The antibody covers a patch of a bacterial cupin made mostly of loops: a stretch near the N-terminus, charged at first and then rich in proline and phenylalanine, beside a hydrophobic strand and an acidic loop.

Target: MRITRKGEFPGFPGSPDNFTGDVTFTDIYMTDEPGRIVGGTVKFSAGARTHWHSHPFGQILIVTEGTGWTQCEGQERVEINEGDIITCPSDIRHWHGATSATGMTHIAVAEGIDGAYADWQEPVTDEQYLN

Starting antibody: VH: EVQLVQSGAEVKKPGASVKVSCKASGYTFTDYGIYWVRQAPGQGLEWIGEIDVETLRTNFNEKFKSRATLTVDTSTSTAYLELSSLRSEDTAVYYCARLDAFGYWGQGTLVTVSS VL: DIQMTQSPSSLSASVGDRVTITCKASQNVYGLLAWFQQKPGKAPKGLIYSASTRFSGVPSRFSGSGSGTDFTLTISSLQPEDFATYYCQQFYEAPYTFGQGTKVEIK

Predicted complex (target, then binder):
Amino acid sequence: MRITRKGEFPGFPGSPDNFTGDVTFTDIYMTDEPGRIVGGTVKFSAGARTHWHSHPFGQILIVTEGTGWTQCEGQERVEINEGDIITCPSDIRHWHGATSATGMTHIAVAEGIDGAYADWQEPVTDEQYLN
Amino acid sequence: EVQLVQSGAEVKKPGASVKVSCKASGYTFTDYGIYWVRQAPGQGLEWIGEIDVETLRTNFNEKFKSRATLTVDTSTSTAYLELSSLRSEDTAVYYCARLDAFGYWGQGTLVTVSS
Amino acid sequence: DIQMTQSPSSLSASVGDRVTITCKASQNVYGLLAWFQQKPGKAPKGLIYSASTRFSGVPSRFSGSGSGTDFTLTISSLQPEDFATYYCQQFYEAPYTFGQGTKVEIK
């Protein structure tokens, strides 16, 4: 059994190829083979968000702090709050992040195959983000 | 500007202890943990351990666990590494770094252990 | 503990050369690997994190690749300021171990 204590993971900035604004992975975790679960605790500063992306096997988000926004392509942007659990369907383009006014932290969990758990796509424009 | 400034070089005898300080400035000290690494002369880098400044939780490389102590003083924004029962093989440069991005390292503290 | 083994231990190269350094983990670390540069008398400096992403301000001649157990740092056209020792470090499982280093010297 492996325990990663709060604050133990050194943290990595979110890649600008996949994120807009200030984003930090404060934890990264996964099951060992043959397991396929990949997860991270992701901290978004105000205005920060993912690019558009999809997950071949879906994604679960759990908001642990603050207030954020999420949107599936073709649907309205919705607010997500501390304690909320979001289940994103497989192969649907979506994004998530903080609101323009406040930061947000969530756990994200997805399944991967051969290290592939997401298809990252174009940035979410300010117009799309603020709609 | 984020800075980590370490205490000066130390010379110690085998069996003694050393306490290296790492003073942080330019950010909210409790927002980030502190990472400790050493480098023996002519050798590579070795992770010693880390401390979460907010929770005071520590995590150590098992090699150092019985001899290393990590502490912080939030009133002075300073982190400390204490290493006891020093041996000649503990001669190294000791570095502190901020955990969140590996972008901010102290200048290093040479600790020399000789009889 | 996860052992990180770099190859080569040292190399000599000329300005303008393409340099390739490898890092092998003793077990799967997925993509949780970083690369650092260290010049004599200086603290290490981050180059690459998450196997392939450059830290801010790192020149585009530095690139990282690989996953699982096998990772590569490439310097596409070596510059005078790139003569240094390079280290990989895994972040999958504590203790977060480093490779032994690769010294890049002037030919």

All structures and binding effects here are predicted by computer, not measured in a laboratory. Numbering runs sequentially along each chain. Each variant is compared with the template, the best design so far.

Problem: What does heavy-chain V53P/L99Q do?

Solution: Predicted affinity is about the same. Position 53 has no steady contact either way, and Q99 rests against target P10 as leucine does. Nearby, heavy-chain D100 loses its backbone hydrogen bond to P10, while light-chain Y30 gains a bond to target D32, so the changes may cancel.

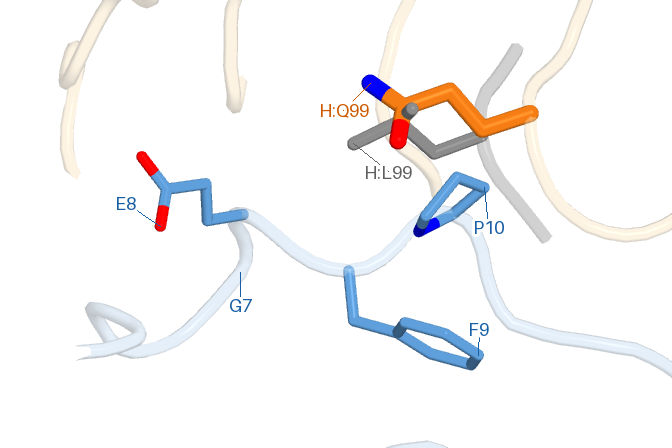
Heavy-chain L99Q near target G7 to P10, with the old side chain gray, the new one orange and the target blue. In every panel, a dashed line is a polar contact in that particular model; the text counts only contacts that most of the models share.

Problem: How does heavy-chain N59R with light-chain Y96H fare?

Solution: Predicted affinity is far lower. In the template, N59 hydrogen-bonds to target E8 and Y96 lies against P10. Arginine might seem a good partner for E8, but the variant has no reliable pose, and either replacement could be responsible.

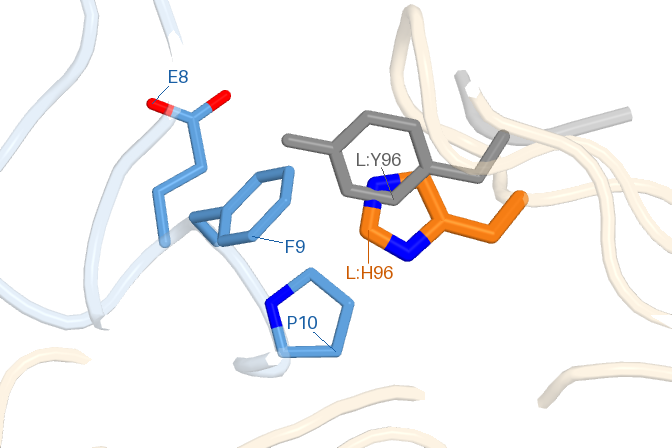
Light-chain Y96H beside target E8, F9 and P10.

Problem: What about heavy-chain D52W with light-chain E93G?

Solution: The pair is expected to reduce affinity. D52 sits against target G7, where tryptophan may be too bulky, and glycine cannot form E93's salt bridge with target R2. Both explanations are tentative because the variant's placement is uncertain.

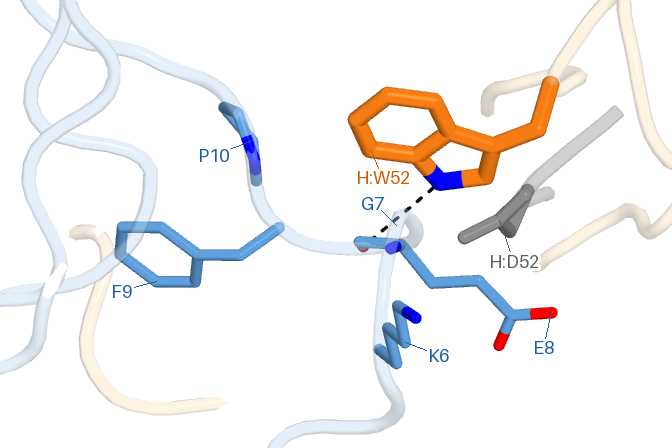
Heavy-chain D52W near target K6 to P10.

Problem: Does light-chain A94S make a difference?

Solution: It brings a predicted gain and becomes the template. Serine adds a hydroxyl in CDR-L3 near target E8, yet only grazes that residue, as alanine does. Light-chain Y30 picks up a hydrogen bond to target D32, but the contacts at 94 itself do not explain the result.

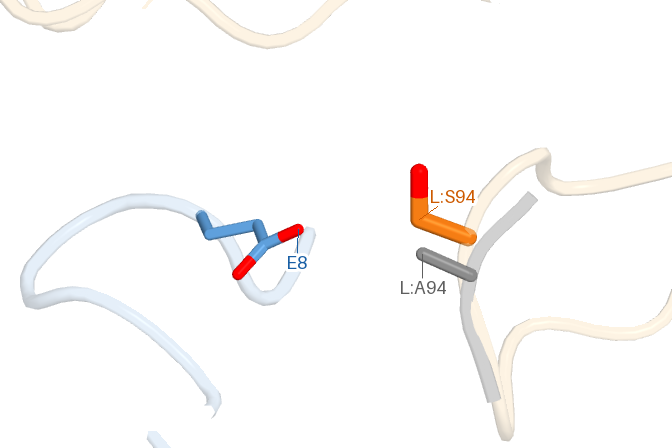
Light-chain A94S next to target E8.

Problem: What happens with light-chain Y92N?

Solution: Predicted affinity is lower. Tyrosine hydrogen-bonds to target R2 and D32 and presses against R2 and M30. The shorter asparagine keeps only hydrogen bonds to R2, and heavy-chain D100 loses its backbone bond to P10. Losing nonpolar surface near M30 may contribute.

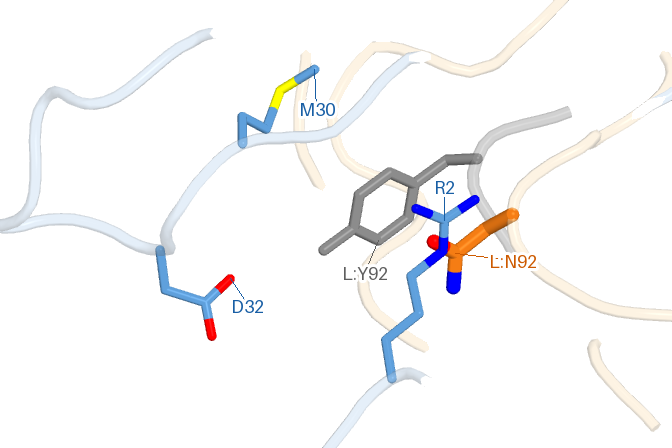
Light-chain Y92N among target R2, M30 and D32.

Problem: How does CDR-H3 respond to heavy-chain L99Y/D100I?

Solution: Predicted affinity hardly moves. Y99 meets target P10 as leucine does, while I100 trades the backbone bond to P10 for contact with F12 and T24. Light-chain L32 also reaches F12, and light-chain Y92 loses its bond to D32. The added packing seems to offset the lost bonds.

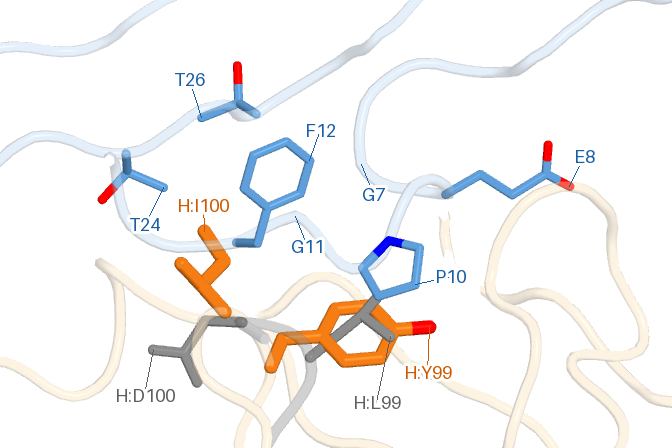
Heavy-chain L99Y/D100I with target P10, F12 and T24.

Problem: Where does light-chain T53L/Y96N lead?

Solution: It leads to a large predicted loss, with no dependable pose. T53 touches target S15, while Y96 covers P10 and, in this template, bonds to the E8 backbone. Asparagine probably cannot do both jobs, though leucine at 53 may share the blame.

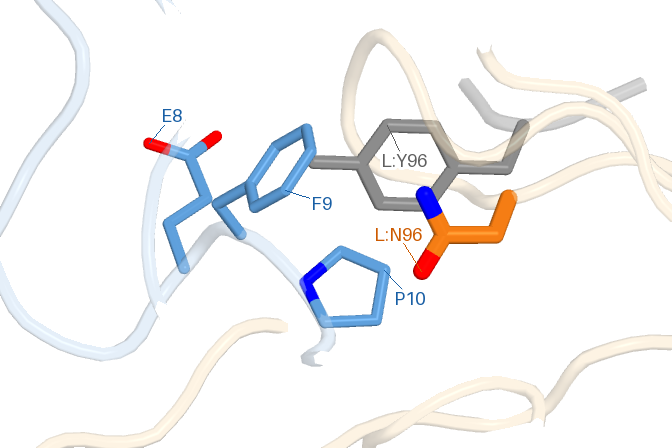
Light-chain Y96N by target E8, F9 and P10.

Problem: What is the effect of light-chain Y30I?

Solution: It is expected to reduce affinity. Isoleucine keeps the contact with target M30 but has no hydroxyl to bond with D32, and the bond from light-chain Y92 to R2 shifts from side chain to backbone. Tyrosine likely suits this spot because it serves both a nonpolar and an acidic neighbour.

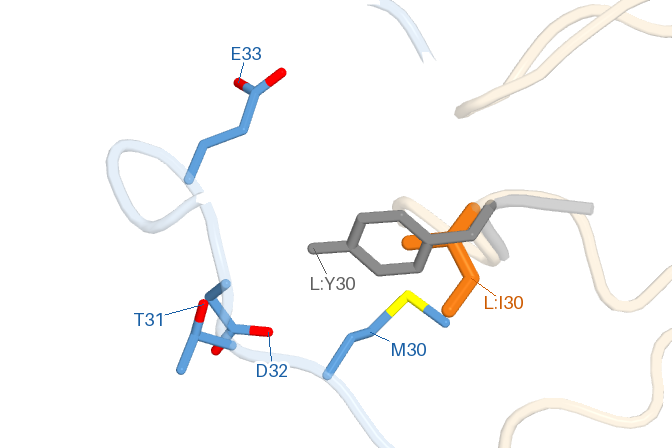
Light-chain Y30I alongside target M30 to E33.

Problem: What comes of heavy-chain A101K?

Solution: Predicted affinity drops sharply. A101 lies against target F12, and its backbone hydrogen-bonds to P10 and G11. No trustworthy pose emerges for lysine, but a long, charged side chain plausibly disrupts such a close approach between backbones.

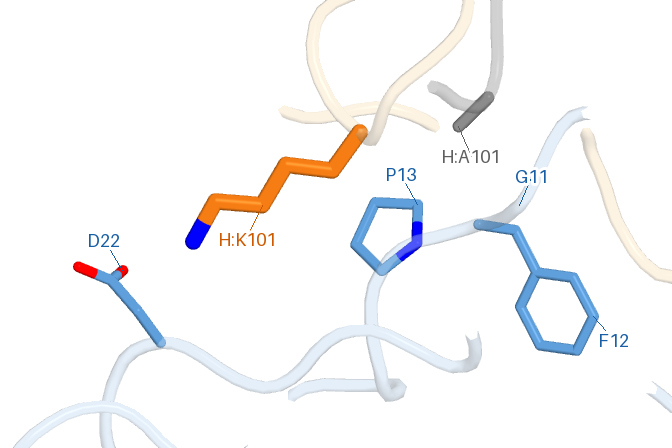
Heavy-chain A101K, laid onto the template's pose, near target G11, F12, P13 and D22.

Problem: How does light-chain Y30P/Y96F compare?

Solution: The result is a predicted loss, and the pose is uncertain. Both replacements remove a hydroxyl that bonds to the target, Y30's to D32 and Y96's to the E8 backbone. Proline may also bend CDR-L1, and these effects cannot be separated.

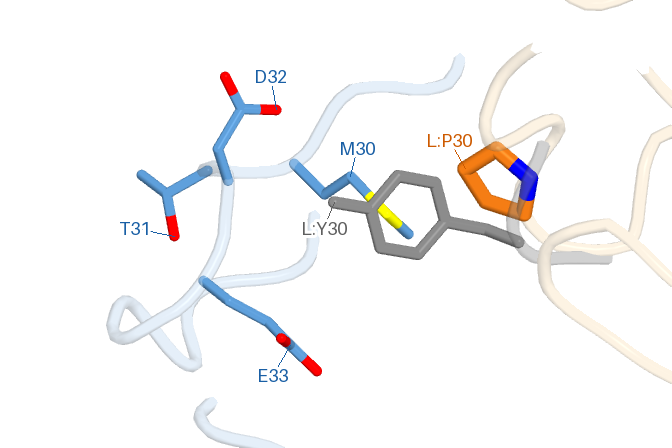
Light-chain Y30P near target M30 to E33.

Problem: And light-chain Y30L/S50Y?

Solution: Predicted affinity is much lower. Leucine cannot make Y30's bond to target D32, and tyrosine adds a large ring where S50 just brushes F12. Crowding is possible, but there is no settled pose to confirm it.

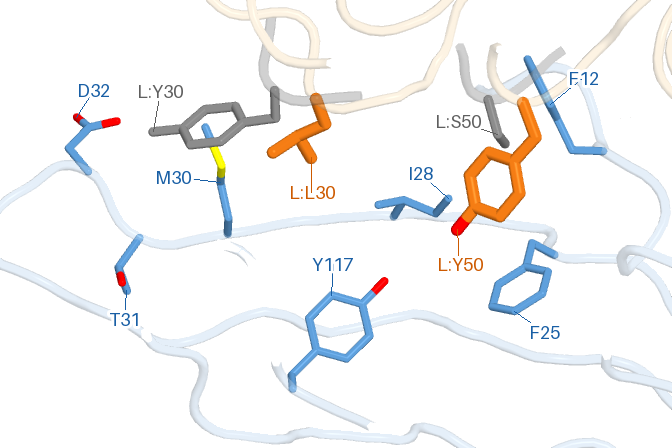
Light-chain Y30L/S50Y with target F12, I28, M30 and D32.

Problem: What follows from light-chain L32Q/E93T?

Solution: This pair is expected to reduce affinity greatly. L32 nestles among target F9, I28 and M30, a greasy setting that probably disfavours a polar amide, and E93 leans on R2. The variant cannot be placed reliably, and neither replacement is tested alone.

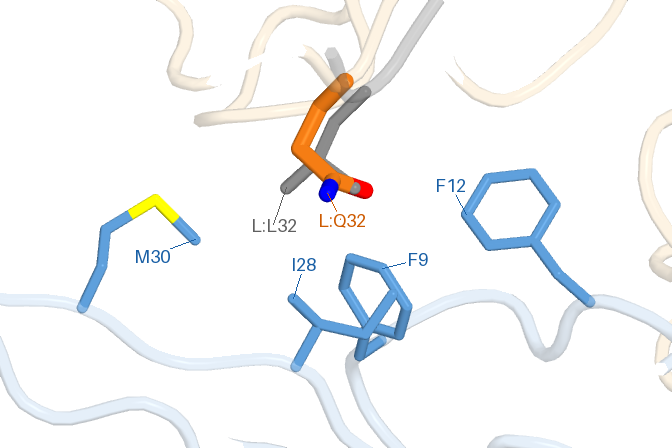
Light-chain L32Q among target F9, F12, I28 and M30.

Problem: What does light-chain Y49L, in the framework, change?

Solution: Predicted affinity falls. Leucine still contacts target F12 and P13, and light-chain S50 moves closer to F12, but tyrosine's hydrogen bond to the P13 backbone is gone. Nonpolar contact alone appears insufficient here.

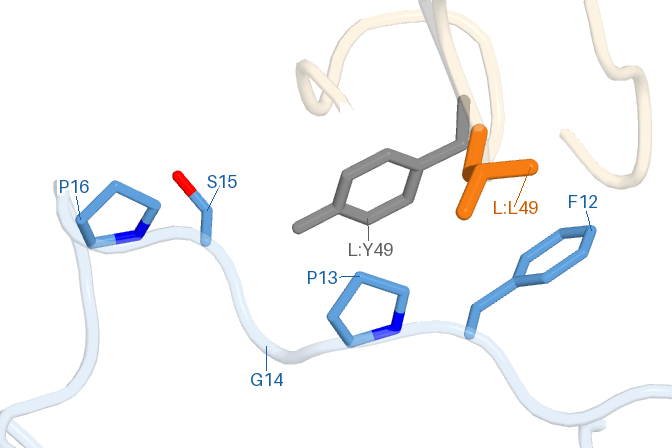
Light-chain Y49L beside target F12 to P16.

Problem: How does light-chain Y92L turn out?

Solution: Predicted affinity is essentially unchanged. Leucine only skims target R2, giving up tyrosine's bonds to R2 and D32 and its contact with M30. Those interactions therefore seem dispensable, and the contacts do not explain why leucine fares better than asparagine.

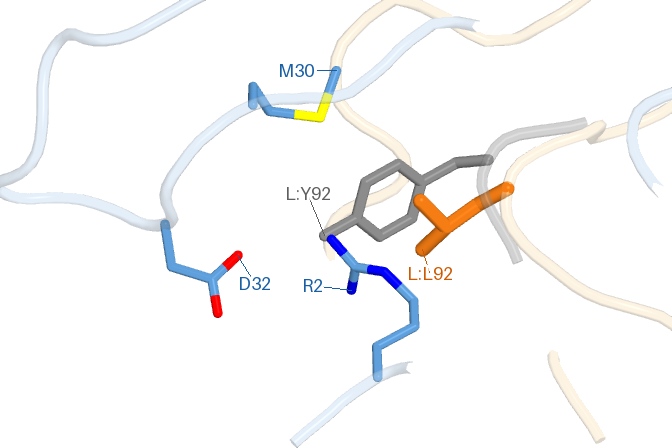
Light-chain Y92L near target R2, M30 and D32.

Problem: What does heavy-chain E50D/R57Y do in CDR-H2?

Solution: It is expected to enhance affinity and becomes the template. E50 sits close to target E8 and R57 close to target R5, both like-charge pairs. The shorter D50 and neutral Y57 touch the target only lightly, so relief of repulsion is a likely cause, though neither can be credited alone. Light-chain S94 now hydrogen-bonds to E8, while heavy-chain N59 loses its bond to E8 and light-chain Y30 swaps its D32 bond for packing.

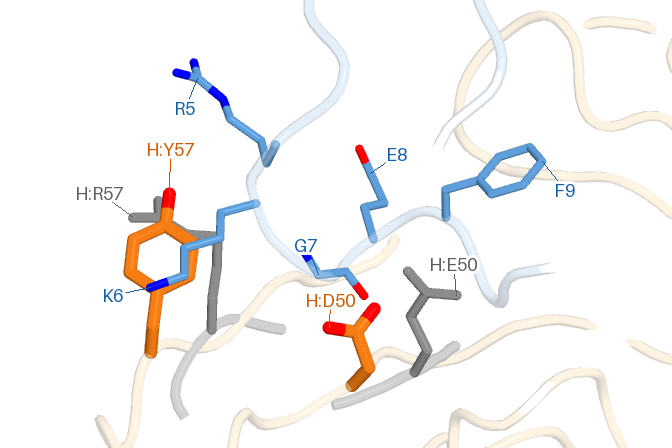
Heavy-chain E50D/R57Y facing target R5 to F9.

Problem: What is the outcome of heavy-chain L99G?

Solution: Predicted affinity is higher, and the replacement is kept. Glycine gives up leucine's packing on target P10, but heavy-chain Y35 now contacts P10 and bonds to the backbone of G7 and F9. Removing the side chain probably lets the target loop settle against Y35, which would fit the lack of gain in the variants carrying glutamine or tyrosine.

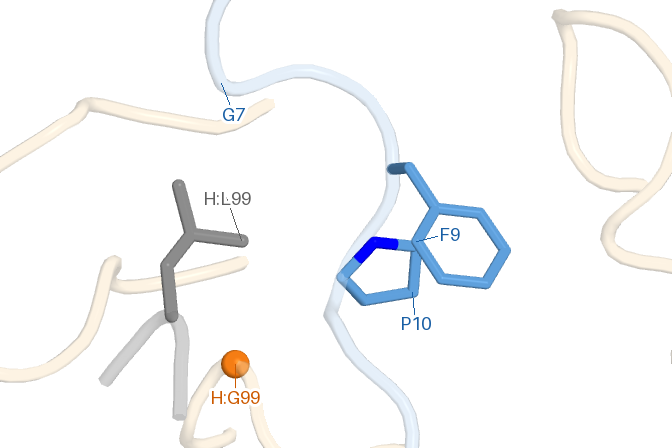
Heavy-chain L99G near target G7, F9 and P10.

The best design combines heavy-chain E50D/R57Y/L99G with light-chain A94S. Its predicted affinity is far higher than the starting antibody's, with moderate confidence in the modelled interface.

Final antibody: VH: EVQLVQSGAEVKKPGASVKVSCKASGYTFTDYGIYWVRQAPGQGLEWIGDIDVETLYTNFNEKFKSRATLTVDTSTSTAYLELSSLRSEDTAVYYCARGDAFGYWGQGTLVTVSS VL: DIQMTQSPSSLSASVGDRVTITCKASQNVYGLLAWFQQKPGKAPKGLIYSASTRFSGVPSRFSGSGSGTDFTLTISSLQPEDFATYYCQQFYESPYTFGQGTKVEIK

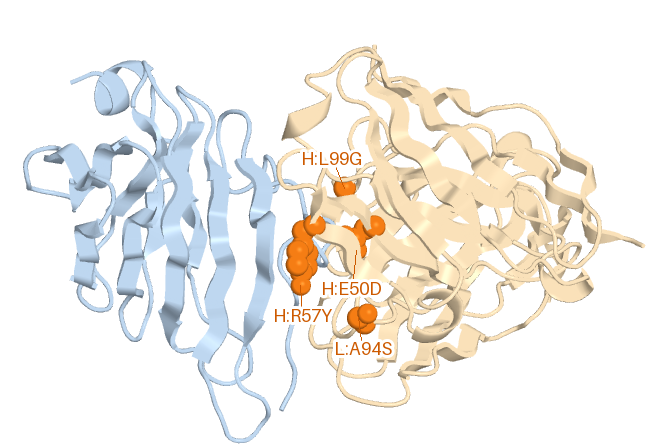
The final complex, with the target pale blue, the antibody pale orange and the replaced side chains as orange spheres.

So what does this target want? The predictions favor a close fit around its loop from G7 to P13. Heavy-chain Y35, D100 and A101 and light-chain Y49 hydrogen-bond to that loop's backbone, while heavy-chain F102 and light-chain F91 and Y96 set aromatic rings against P10. Small residues, glycine at heavy-chain 99 and alanine at 101, appear to leave the loop room.

On the neighbouring strand, the predictions favor nonpolar light-chain L32 against I28, and light-chain Y30 spanning M30 and D32. Target E8 takes a small hydroxyl partner in light-chain S94, whereas light-chain 92 accepts tyrosine or leucine but does worse with asparagine. They argue against long, like-charged side chains facing target R5 and E8, lysine at heavy-chain 101, and giving up the tyrosines at light-chain 30, 49 and probably 96, although 96 is only ever changed alongside another position.